Substitutions in a minibinder designed against a Thermoactinomycetaceae 8-oxo-dGTP diphosphatase

The binder covers a surface of the Thermoactinomycetaceae 8-oxo-dGTP diphosphatase formed by one face of a helix, the neighbouring strands and adjoining loops, where aromatic and aliphatic side chains lie among charged ones. All structures here are predictions, and every binding outcome is inferred from them rather than measured.

Target sequence: MKKITFDQTIREKDISFVVIVCRHSGKWLFCKHKDRNTYESPGGRREENENIWQTAHRELYEESGAIDYDLKMISPYRMDEKCGMLFYADVKKFAVLPDSEIDSVHFFDEIPKELTYPEVQHELVERIKEEIKFDVKGL

Starting binder, 85 residues: SEKERRQNREIKRILRKLRSMKGRGKNLAFRFFIRLLKLLVDGEFTDERAEEIIEEARRLLERHFPDEADAFIEFLEELMEVLAQ

The predicted pose of the binder on its target:
Amino acid sequence: MKKITFDQTIREKDISFVVIVCRHSGKWLFCKHKDRNTYESPGGRREENENIWQTAHRELYEESGAIDYDLKMISPYRMDEKCGMLFYADVKKFAVLPDSEIDSVHFFDEIPKELTYPEVQHELVERIKEEIKFDVKGL
Amino acid sequence: SEKERRQNREIKRILRKLRSMKGRGKNLAFRFFIRLLKLLVDGEFTDERAEEIIEEARRLLERHFPDEADAFIEFLEELMEVLAQ
């Protein structure tokens, strides 16, 4: 089982991918890949000449069709030999889903059981729940 | 409708074109691609609003990526024509 460690000391230059945990209208948003029967958050590898924000904006659109949202950088983390950046998006509006490896976008009141990387996804969601709880109290 | 389906196919083709383009200005062009799409989705698309977005894109692309600007502006103008249908 894959494990992750959140680590604020990870340098941006060493971050190679992003994951965007998303909500829309009070529900969790997950992608279903064309070749799988499991769900995962939007995300993907950093491309040449992108900073981490640019990667997050691109992947969020490409994998969900999102075009109007609030996006927040949450924390870098280690997974095996790679480092990723966790983002949170509260999506307001979508365009038509573009062509990609994603078959469809789904909305859940509670995160689904059929996750591609269940333990990793649960840890990422729990980190986001902490962030959302703080924002509500601090507002 | 058949018109909406054709428009969506053309938007997808244009996105694939952007993904195949090279250059440091690509991410900026992508941001303006999204802004034009948002006008359409919000029901606010007009020639005037789209042209304002294109002119903003031109200023920024010419300032920051002058050698690449013409290619990315042609791309954004192609998108504008598709969205205006």
């Amino acid at each position: 089982m894959k494990k992750i460690t959140f680590d604020q000391t990870i340098r941006e230059k060493d971050i190679s991918f992003v994951v965007i945990v998303c909500r829309h209208s009070g529900k969790w948003l997950f992608c279903k890949h064309k070749d799988r029967n499991t769900y995962e958050s939007p995300g993907g590898r950093r491309e040449e000449n992108e900073n981490i924000w640019q990667t997050a904006h691109r992947e969020l659109y490409e994998e969900s069709g999102a075009i109007d949202y609030d996006l927040k950088m949450i924390s870098p983390y280690r997974m095996d030999e790679k480092c990723g950046m966790l983002f949170y998006a509260d999506v307001k509006k979508f365009a038509v889903l573009p062509d990609s490896e994603i078959d469809s976008v789904h909305f859940f009141d509670e995160i689904p059981k059929e996750l591609t990387y269940p333990e990793v996804q649960h840890e990422l969601v729990e980190r986001i729940k902490e962030e959302i709880k703080f924002d509500v109290k601090g507002l | 409708s058949e018109k909406e389906r054709r428009q969506n196919r053309e938007i997808k083709r244009i996105l694939r074109k952007l993904r195949s383009m090279k250059g440091r200005g690509k991410n900026l062009a992508f941001r303006f691609f999204i802004r034009l799409l948002k006008l359409l989705v919000d029901g606010e698309f007009t020639d005037e609003r789209a042209e304002e977005i294109i002119e903003e894109a031109r200023r920024l692309l010419e300032r920051h990526f002058p050698d690449e600007a013409d290619a990315f502006i042609e791309f954004l103008e192609e998108l504008m024509e598709v969205l205006a249908q």

The binder's first helix runs past target Val96, Pro98 and Asp99 toward Glu62 and Glu47. Its second helix extends from target Asn49 and Gln54, across Tyr61, to Ile67, Asp68 and Lys93. Each mutant is compared with the parent, the best design up to that point. Substituted residues belong to the binder, and their contact partners to the target.

The first mutant is N27K/L37I, in the second helix, where Asn27 hydrogen-bonds to the Asn49 backbone and rests on Gln54, while Leu37 lies against Tyr61. The predicted effect is strongly negative, and the starting design remains the parent. No reliable complex is obtained. Lysine may be too long to reproduce the backbone hydrogen bond, but this mutant alone cannot separate the two substitutions.

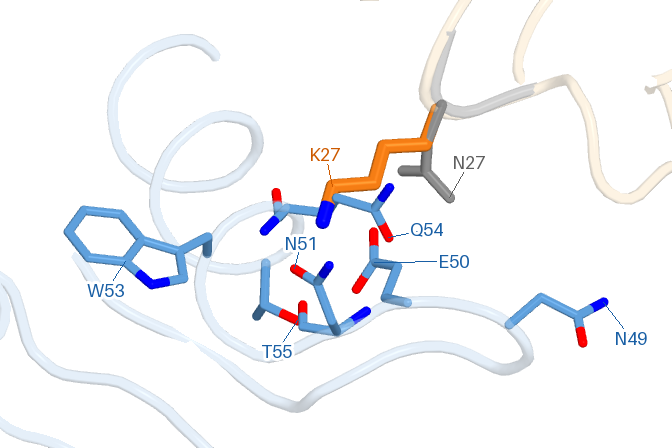
N27K laid onto the parent's pose near target Asn49 and Gln54, with the old side chain gray, the new one orange and target residues blue. Dashes in these pictures mark polar contacts in a single prediction; a bond that most other predictions lack is treated as absent in the text.

V41A shortens a second-helix side chain that sits against Ile67 and Ala95. Predicted binding is reduced, and valine is kept. Alanine only grazes Ile67 and Lys93, probably leaving this nonpolar pocket underfilled.

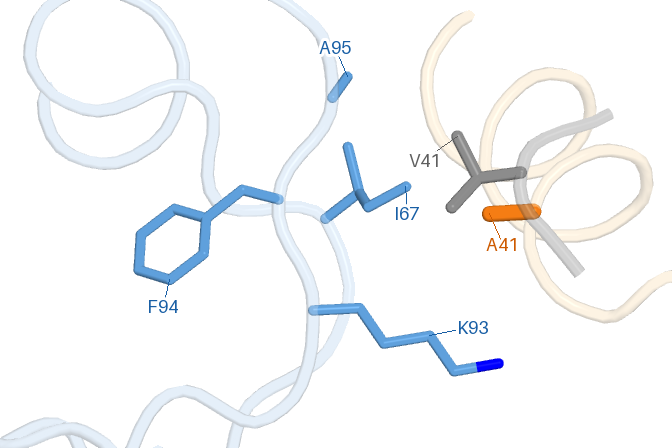
V41A with target Ile67, Lys93, Phe94 and Ala95.

V41T exchanges one methyl of the same valine, the partner of Ile67 and Ala95, for a hydroxyl. Predicted binding is greatly reduced, and the substitution is dropped. The binder has no dependable placement on the target. Since threonine has nearly the shape of valine, the likely cost is a polar group in nonpolar surroundings.

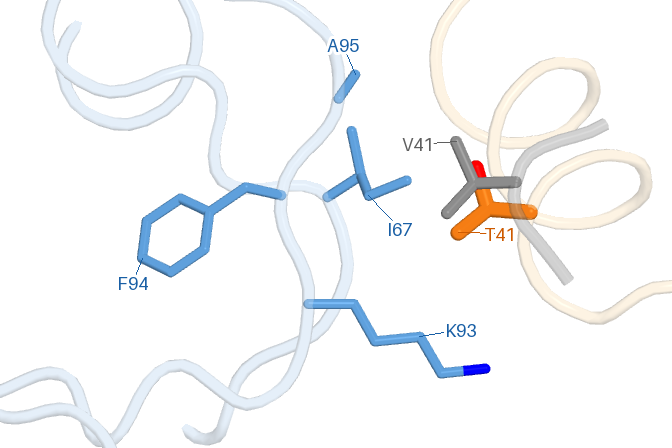
V41T with target Ile67, Lys93, Phe94 and Ala95.

R24E/F33Y alters Arg24, a loop residue with no stable target contact, and Phe33, which meets Tyr61 from the second helix. The predicted effect is positive, and this mutant becomes the parent. Tyr33 retains the packing and adds a hydrogen bond to Tyr61, while Glu24 brushes Asn49. The new bond is a plausible contributor, although the gain belongs to the pair.

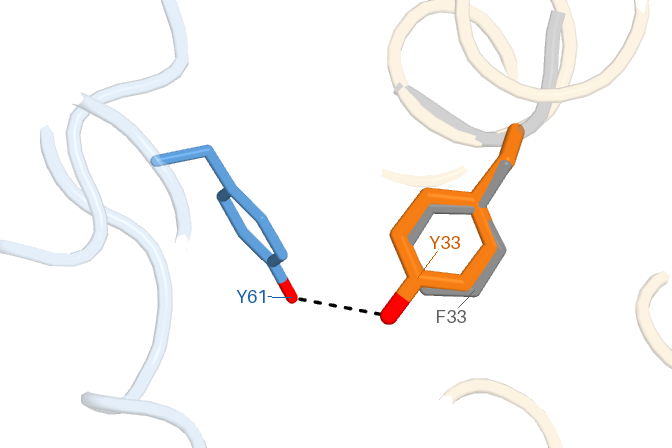
F33Y with target Tyr61.

R19N replaces a first-helix arginine that lies against Glu62 and forms a salt bridge with it. There is a large reduction in predicted binding, so Arg19 stays. Asparagine hydrogen-bonds to Glu62, and binder Asn27 loses its bond to the Asn49 backbone. A short, neutral side chain appears poorly suited to this acidic edge.

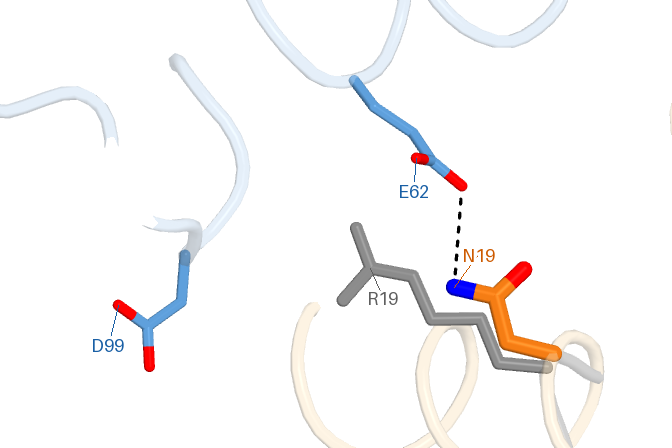
R19N with target Glu62 and Asp99.

L37I is next made alone, at the leucine that contacts Tyr61. Predicted binding is unchanged, and the parent is retained. Isoleucine makes only light contact with Ile67 and Ala95, so the position seems to allow some variation in shape. This points to N27K as the main liability in the first mutant, although the parent has since changed.

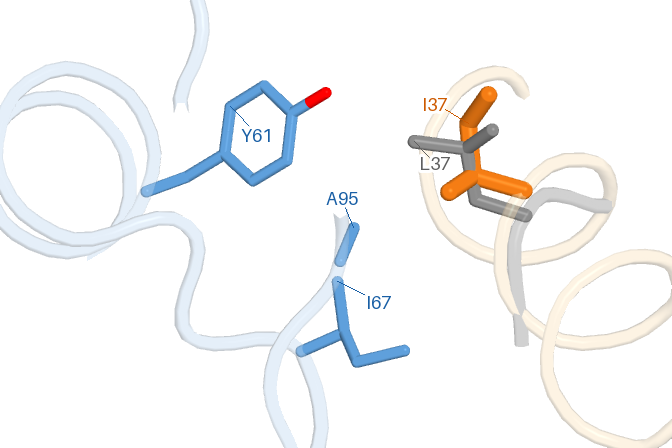
L37I with target Tyr61, Ile67 and Ala95.

F30M removes a second-helix ring that lies on Arg58 and Tyr61. The predicted effect is negative and large, and Phe30 is kept. Methionine scarcely reaches Tyr61 and Glu62. Binder Arg19 also stops packing on Glu62, and binder Asn27 loses its backbone hydrogen bond. The broad, rigid ring probably seats this part of the binder in a way a flexible chain cannot.

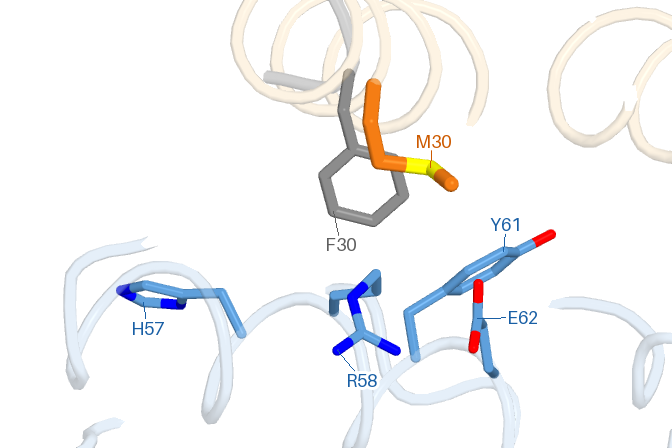
F30M with target His57, Arg58, Tyr61 and Glu62.

K38F puts a ring in place of the second-helix lysine that lies along Ile67 and Asp68. Predicted binding is sharply reduced, and the mutant is set aside. No trustworthy arrangement of the complex emerges, leaving no contacts from which to explain the loss.

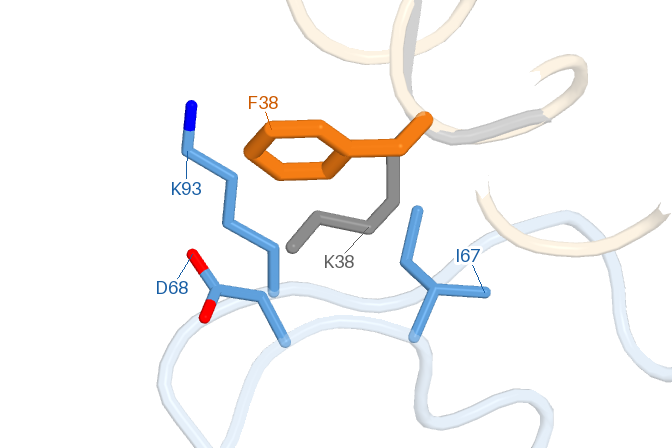
K38F laid onto the parent's pose, with target Ile67, Asp68 and Lys93.

H64Q lies in the third helix, where His64 has no persistent contact with the target. Predicted binding is improved, and the substitution is carried forward. Gln64 also stays off the interface, so the contacts do not explain the gain. An effect on the binder's own fold is possible.

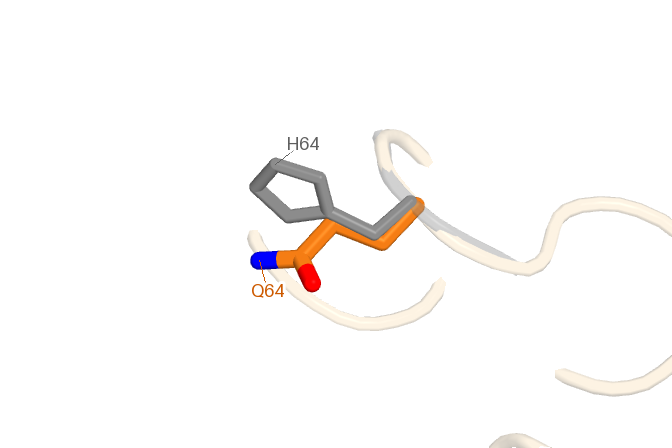
H64Q, with no target residue close enough to be drawn.

N8T/D42N changes Asn8, which touches Val96 from the first helix, and Asp42, which forms a salt bridge with Lys93 from the second. The predicted effect is negative, and neither substitution is kept. Thr8 still touches Val96, whereas Asn42 offers Lys93 a neutral hydrogen bond. Losing the charge may be responsible, but threonine, which suits helices poorly, could also contribute.

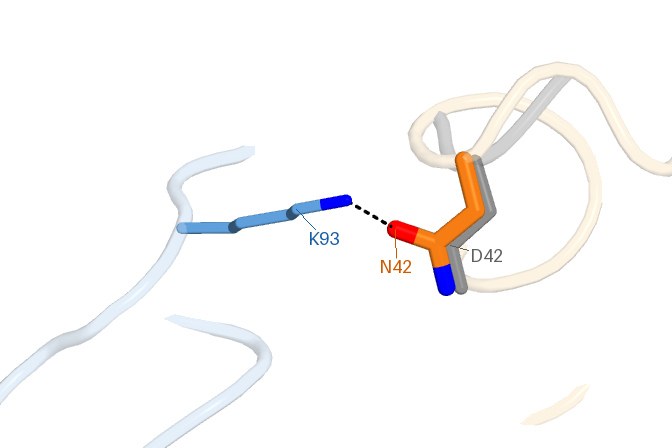
D42N with target Lys93.

L18F enlarges a first-helix residue that has no lasting target contact. The mutant shows reduced predicted binding and is discarded. Phe18 likewise stays clear of the target, but other binder residues shift: Ile34 gains contact with Ile67, Lys12 loses its salt bridge to Asp99, and Leu37 loses contact with Ala95. The ring may disturb how the binder's helices sit together.

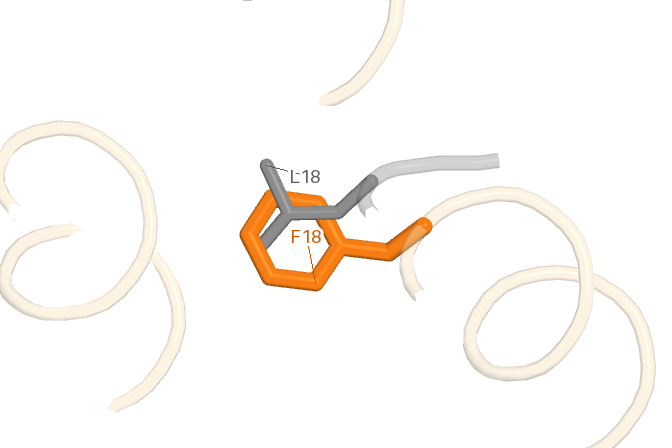
L18F, with no target residue close enough to be drawn.

L15Y replaces the first-helix leucine that rests on Tyr61 and Pro98. Predicted binding is greatly improved, making this the new parent. Tyrosine keeps both contacts, extends onto Glu62 and hydrogen-bonds to it. Elsewhere on the binder, Ile11 gains contact with Val96, Phe30 with His57 and Ile34 with Ile67, while Arg19 no longer packs on Glu62, nor Leu37 on Ala95. Tyrosine probably fits because its ring covers the nonpolar surface and its hydroxyl reaches the bordering carboxylate.

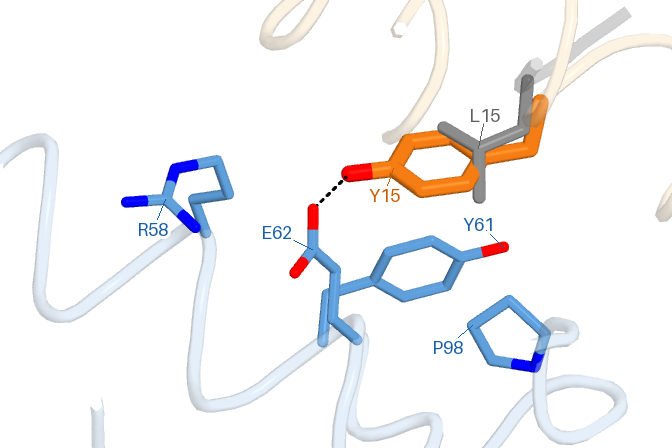
L15Y with target Arg58, Tyr61, Glu62 and Pro98.

E24R/K38L restores arginine where Glu24 brushes Asn49, and replaces Lys38, which in this parent lies along Ile67 and Asp68 and forms a salt bridge with the latter. The predicted effect is neutral, and the parent stands. Arg24 also grazes Asn49, and Leu38 touches Ile67, as binder Leu37 now does. Unless the substitutions offset each other, neither the charge at 24 nor this salt bridge matters much here.

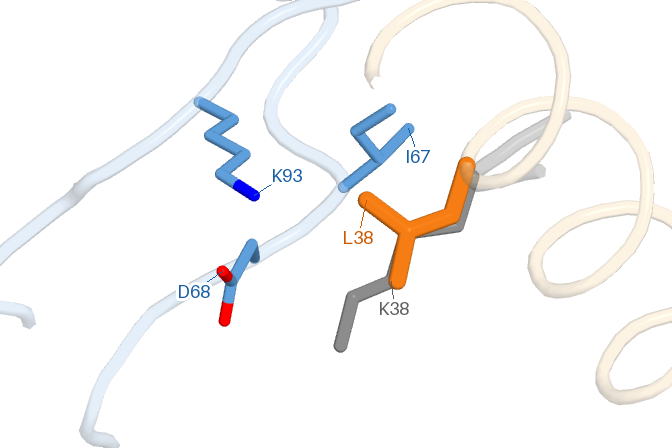
K38L with target Ile67, Asp68 and Lys93.

E24Q removes the charge from the loop glutamate beside Asn49. Predicted binding is unchanged, and Glu24 stays. Glutamine makes the same glancing contact, consistent with a peripheral position.

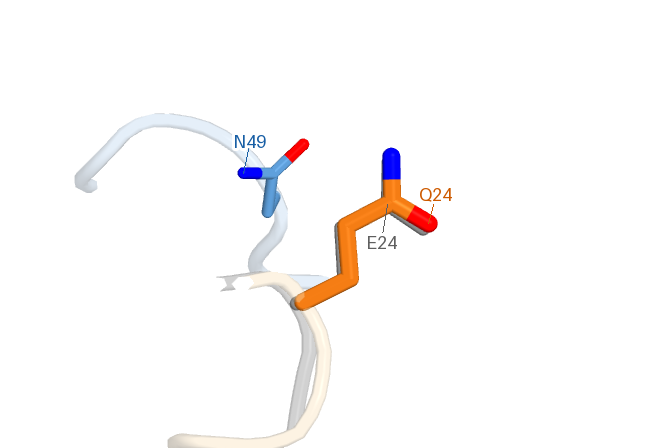
E24Q with target Asn49.

K38Y replaces the lysine that contacts Ile67 and pairs with Asp68. With predicted binding essentially unchanged, it is not adopted. Tyrosine spreads over Ile67, Asp68 and Lys93 and hydrogen-bonds to Asp68, while binder Val41 loses contact with Lys93. The new interactions seem merely to replace the old.

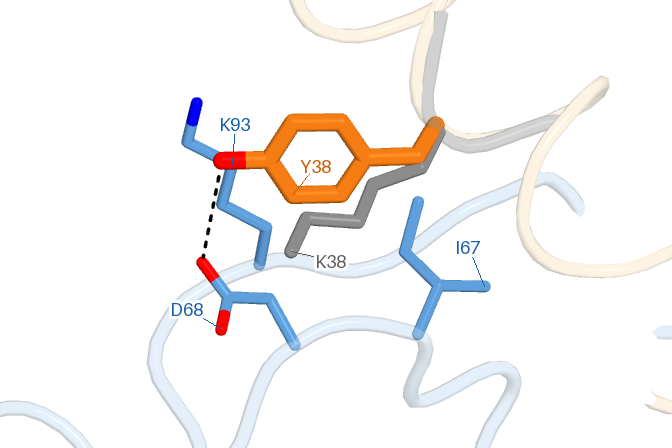
K38Y with target Ile67, Asp68 and Lys93.

R19K/Y33F alters Arg19, now bridging Glu47 and Glu62 close to the like-charged Arg58, and Tyr33, which rests on and hydrogen-bonds to Tyr61. The predicted effect is neutral, so both parent residues remain. Lys19 has only marginal contact with Glu62, and Phe33 keeps the packing without the hydrogen bond. Unlike asparagine, lysine preserves a positive charge, which may suffice. Alternatively, binder Tyr15 may now engage Glu62 well enough to make position 19 less important.

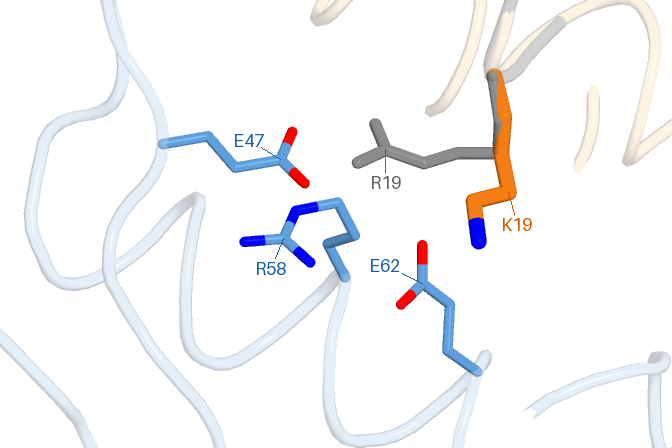
R19K with target Glu47, Arg58 and Glu62.

E24L places a nonpolar side chain where glutamate skims Asn49. Predicted binding remains unchanged, and the substitution is not kept. Leucine lies more fully against Asn49, but covering this polar loop residue apparently adds little.

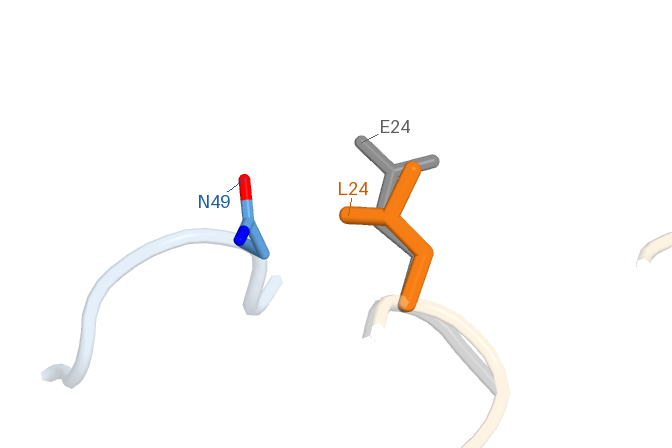
E24L with target Asn49.

K38F is made again, in a parent that has since acquired H64Q and L15Y and whose Lys38 contacts Ile67 and pairs with Asp68. Here predicted binding is unchanged, and lysine is retained. Phenylalanine covers Ile67, Asp68 and Lys93, and binder Val41 loses contact with Lys93. The contrast with the earlier result suggests that an interface better anchored elsewhere can accommodate the ring.

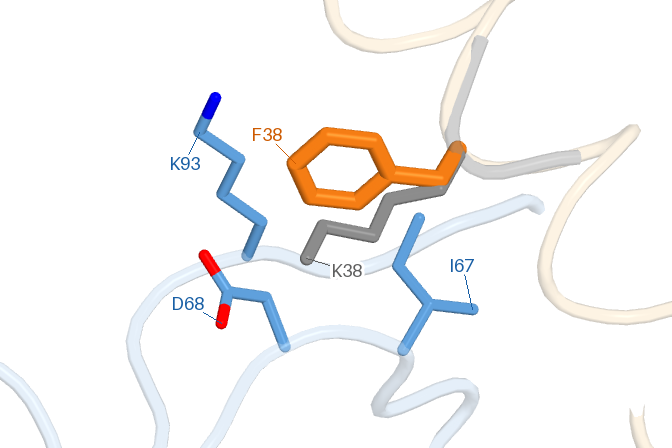
K38F with target Ile67, Asp68 and Lys93.

K38R/D42E keeps the charges of Lys38, which contacts Ile67 and pairs with Asp68, and Asp42, which pairs with Lys93. The predicted effect is neutral, leaving the parent in place. Arg38 reproduces the lysine's contacts. Glu42 touches Lys93 without a salt bridge and approaches the like-charged Asp68, so the original ion pair does not seem indispensable.

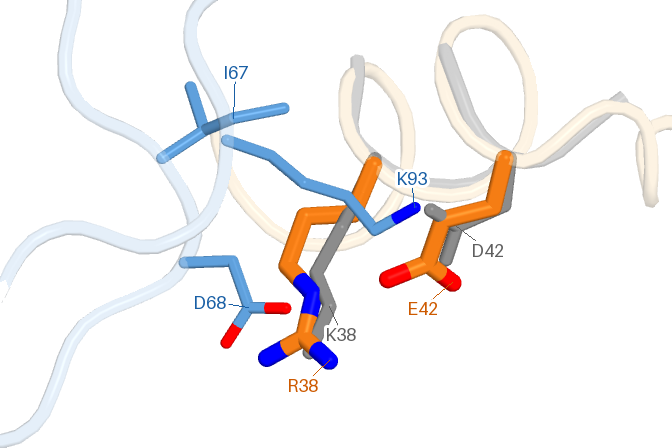
K38R/D42E with target Ile67, Asp68 and Lys93.

The best design overall is L15Y/R24E/F33Y/H64Q, which has a confidently modelled interface and greatly improved predicted binding relative to the start.

Final binder: SEKERRQNREIKRIYRKLRSMKGEGKNLAFRFYIRLLKLLVDGEFTDERAEEIIEEARRLLERQFPDEADAFIEFLEELMEVLAQ

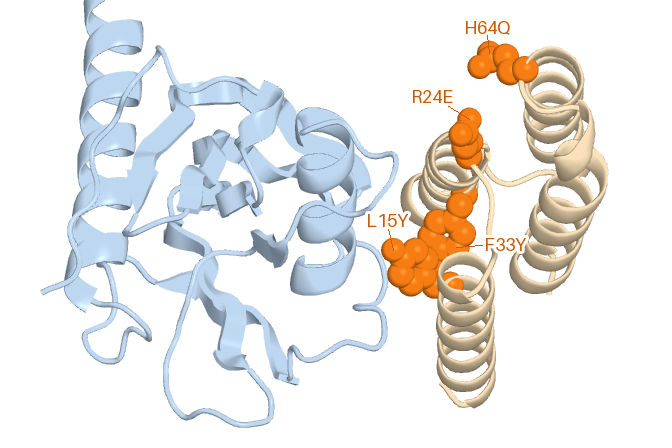
The final complex, with the target pale blue, the binder pale orange and the side chains that differ from the start as orange spheres.

The predictions favor a binder that surrounds target Tyr61 with aromatic and aliphatic side chains. On the binder, that means tyrosine at 15, where it also reaches Glu62, phenylalanine at 30, tyrosine or phenylalanine at 33, and leucine or isoleucine at 37, alongside the untested Ile34. Position 41 is best served by nonpolar valine against target Ile67 and Ala95. Around this core, the predictions support a long basic side chain at 19 facing the target's glutamates, probably asparagine at 27 for the backbone hydrogen bond, and more tentatively an acid at 42 near target Lys93. Glutamine is preferred to histidine at 64, for reasons the contacts do not reveal.

Position 24 accepts varied side chains, as does 38 once Tyr15 and Gln64 are present, and extra contacts at either bring no predicted gain. The changes to avoid are alanine or threonine at 41, methionine at 30, asparagine at 19, phenylalanine at 18 and probably lysine at 27.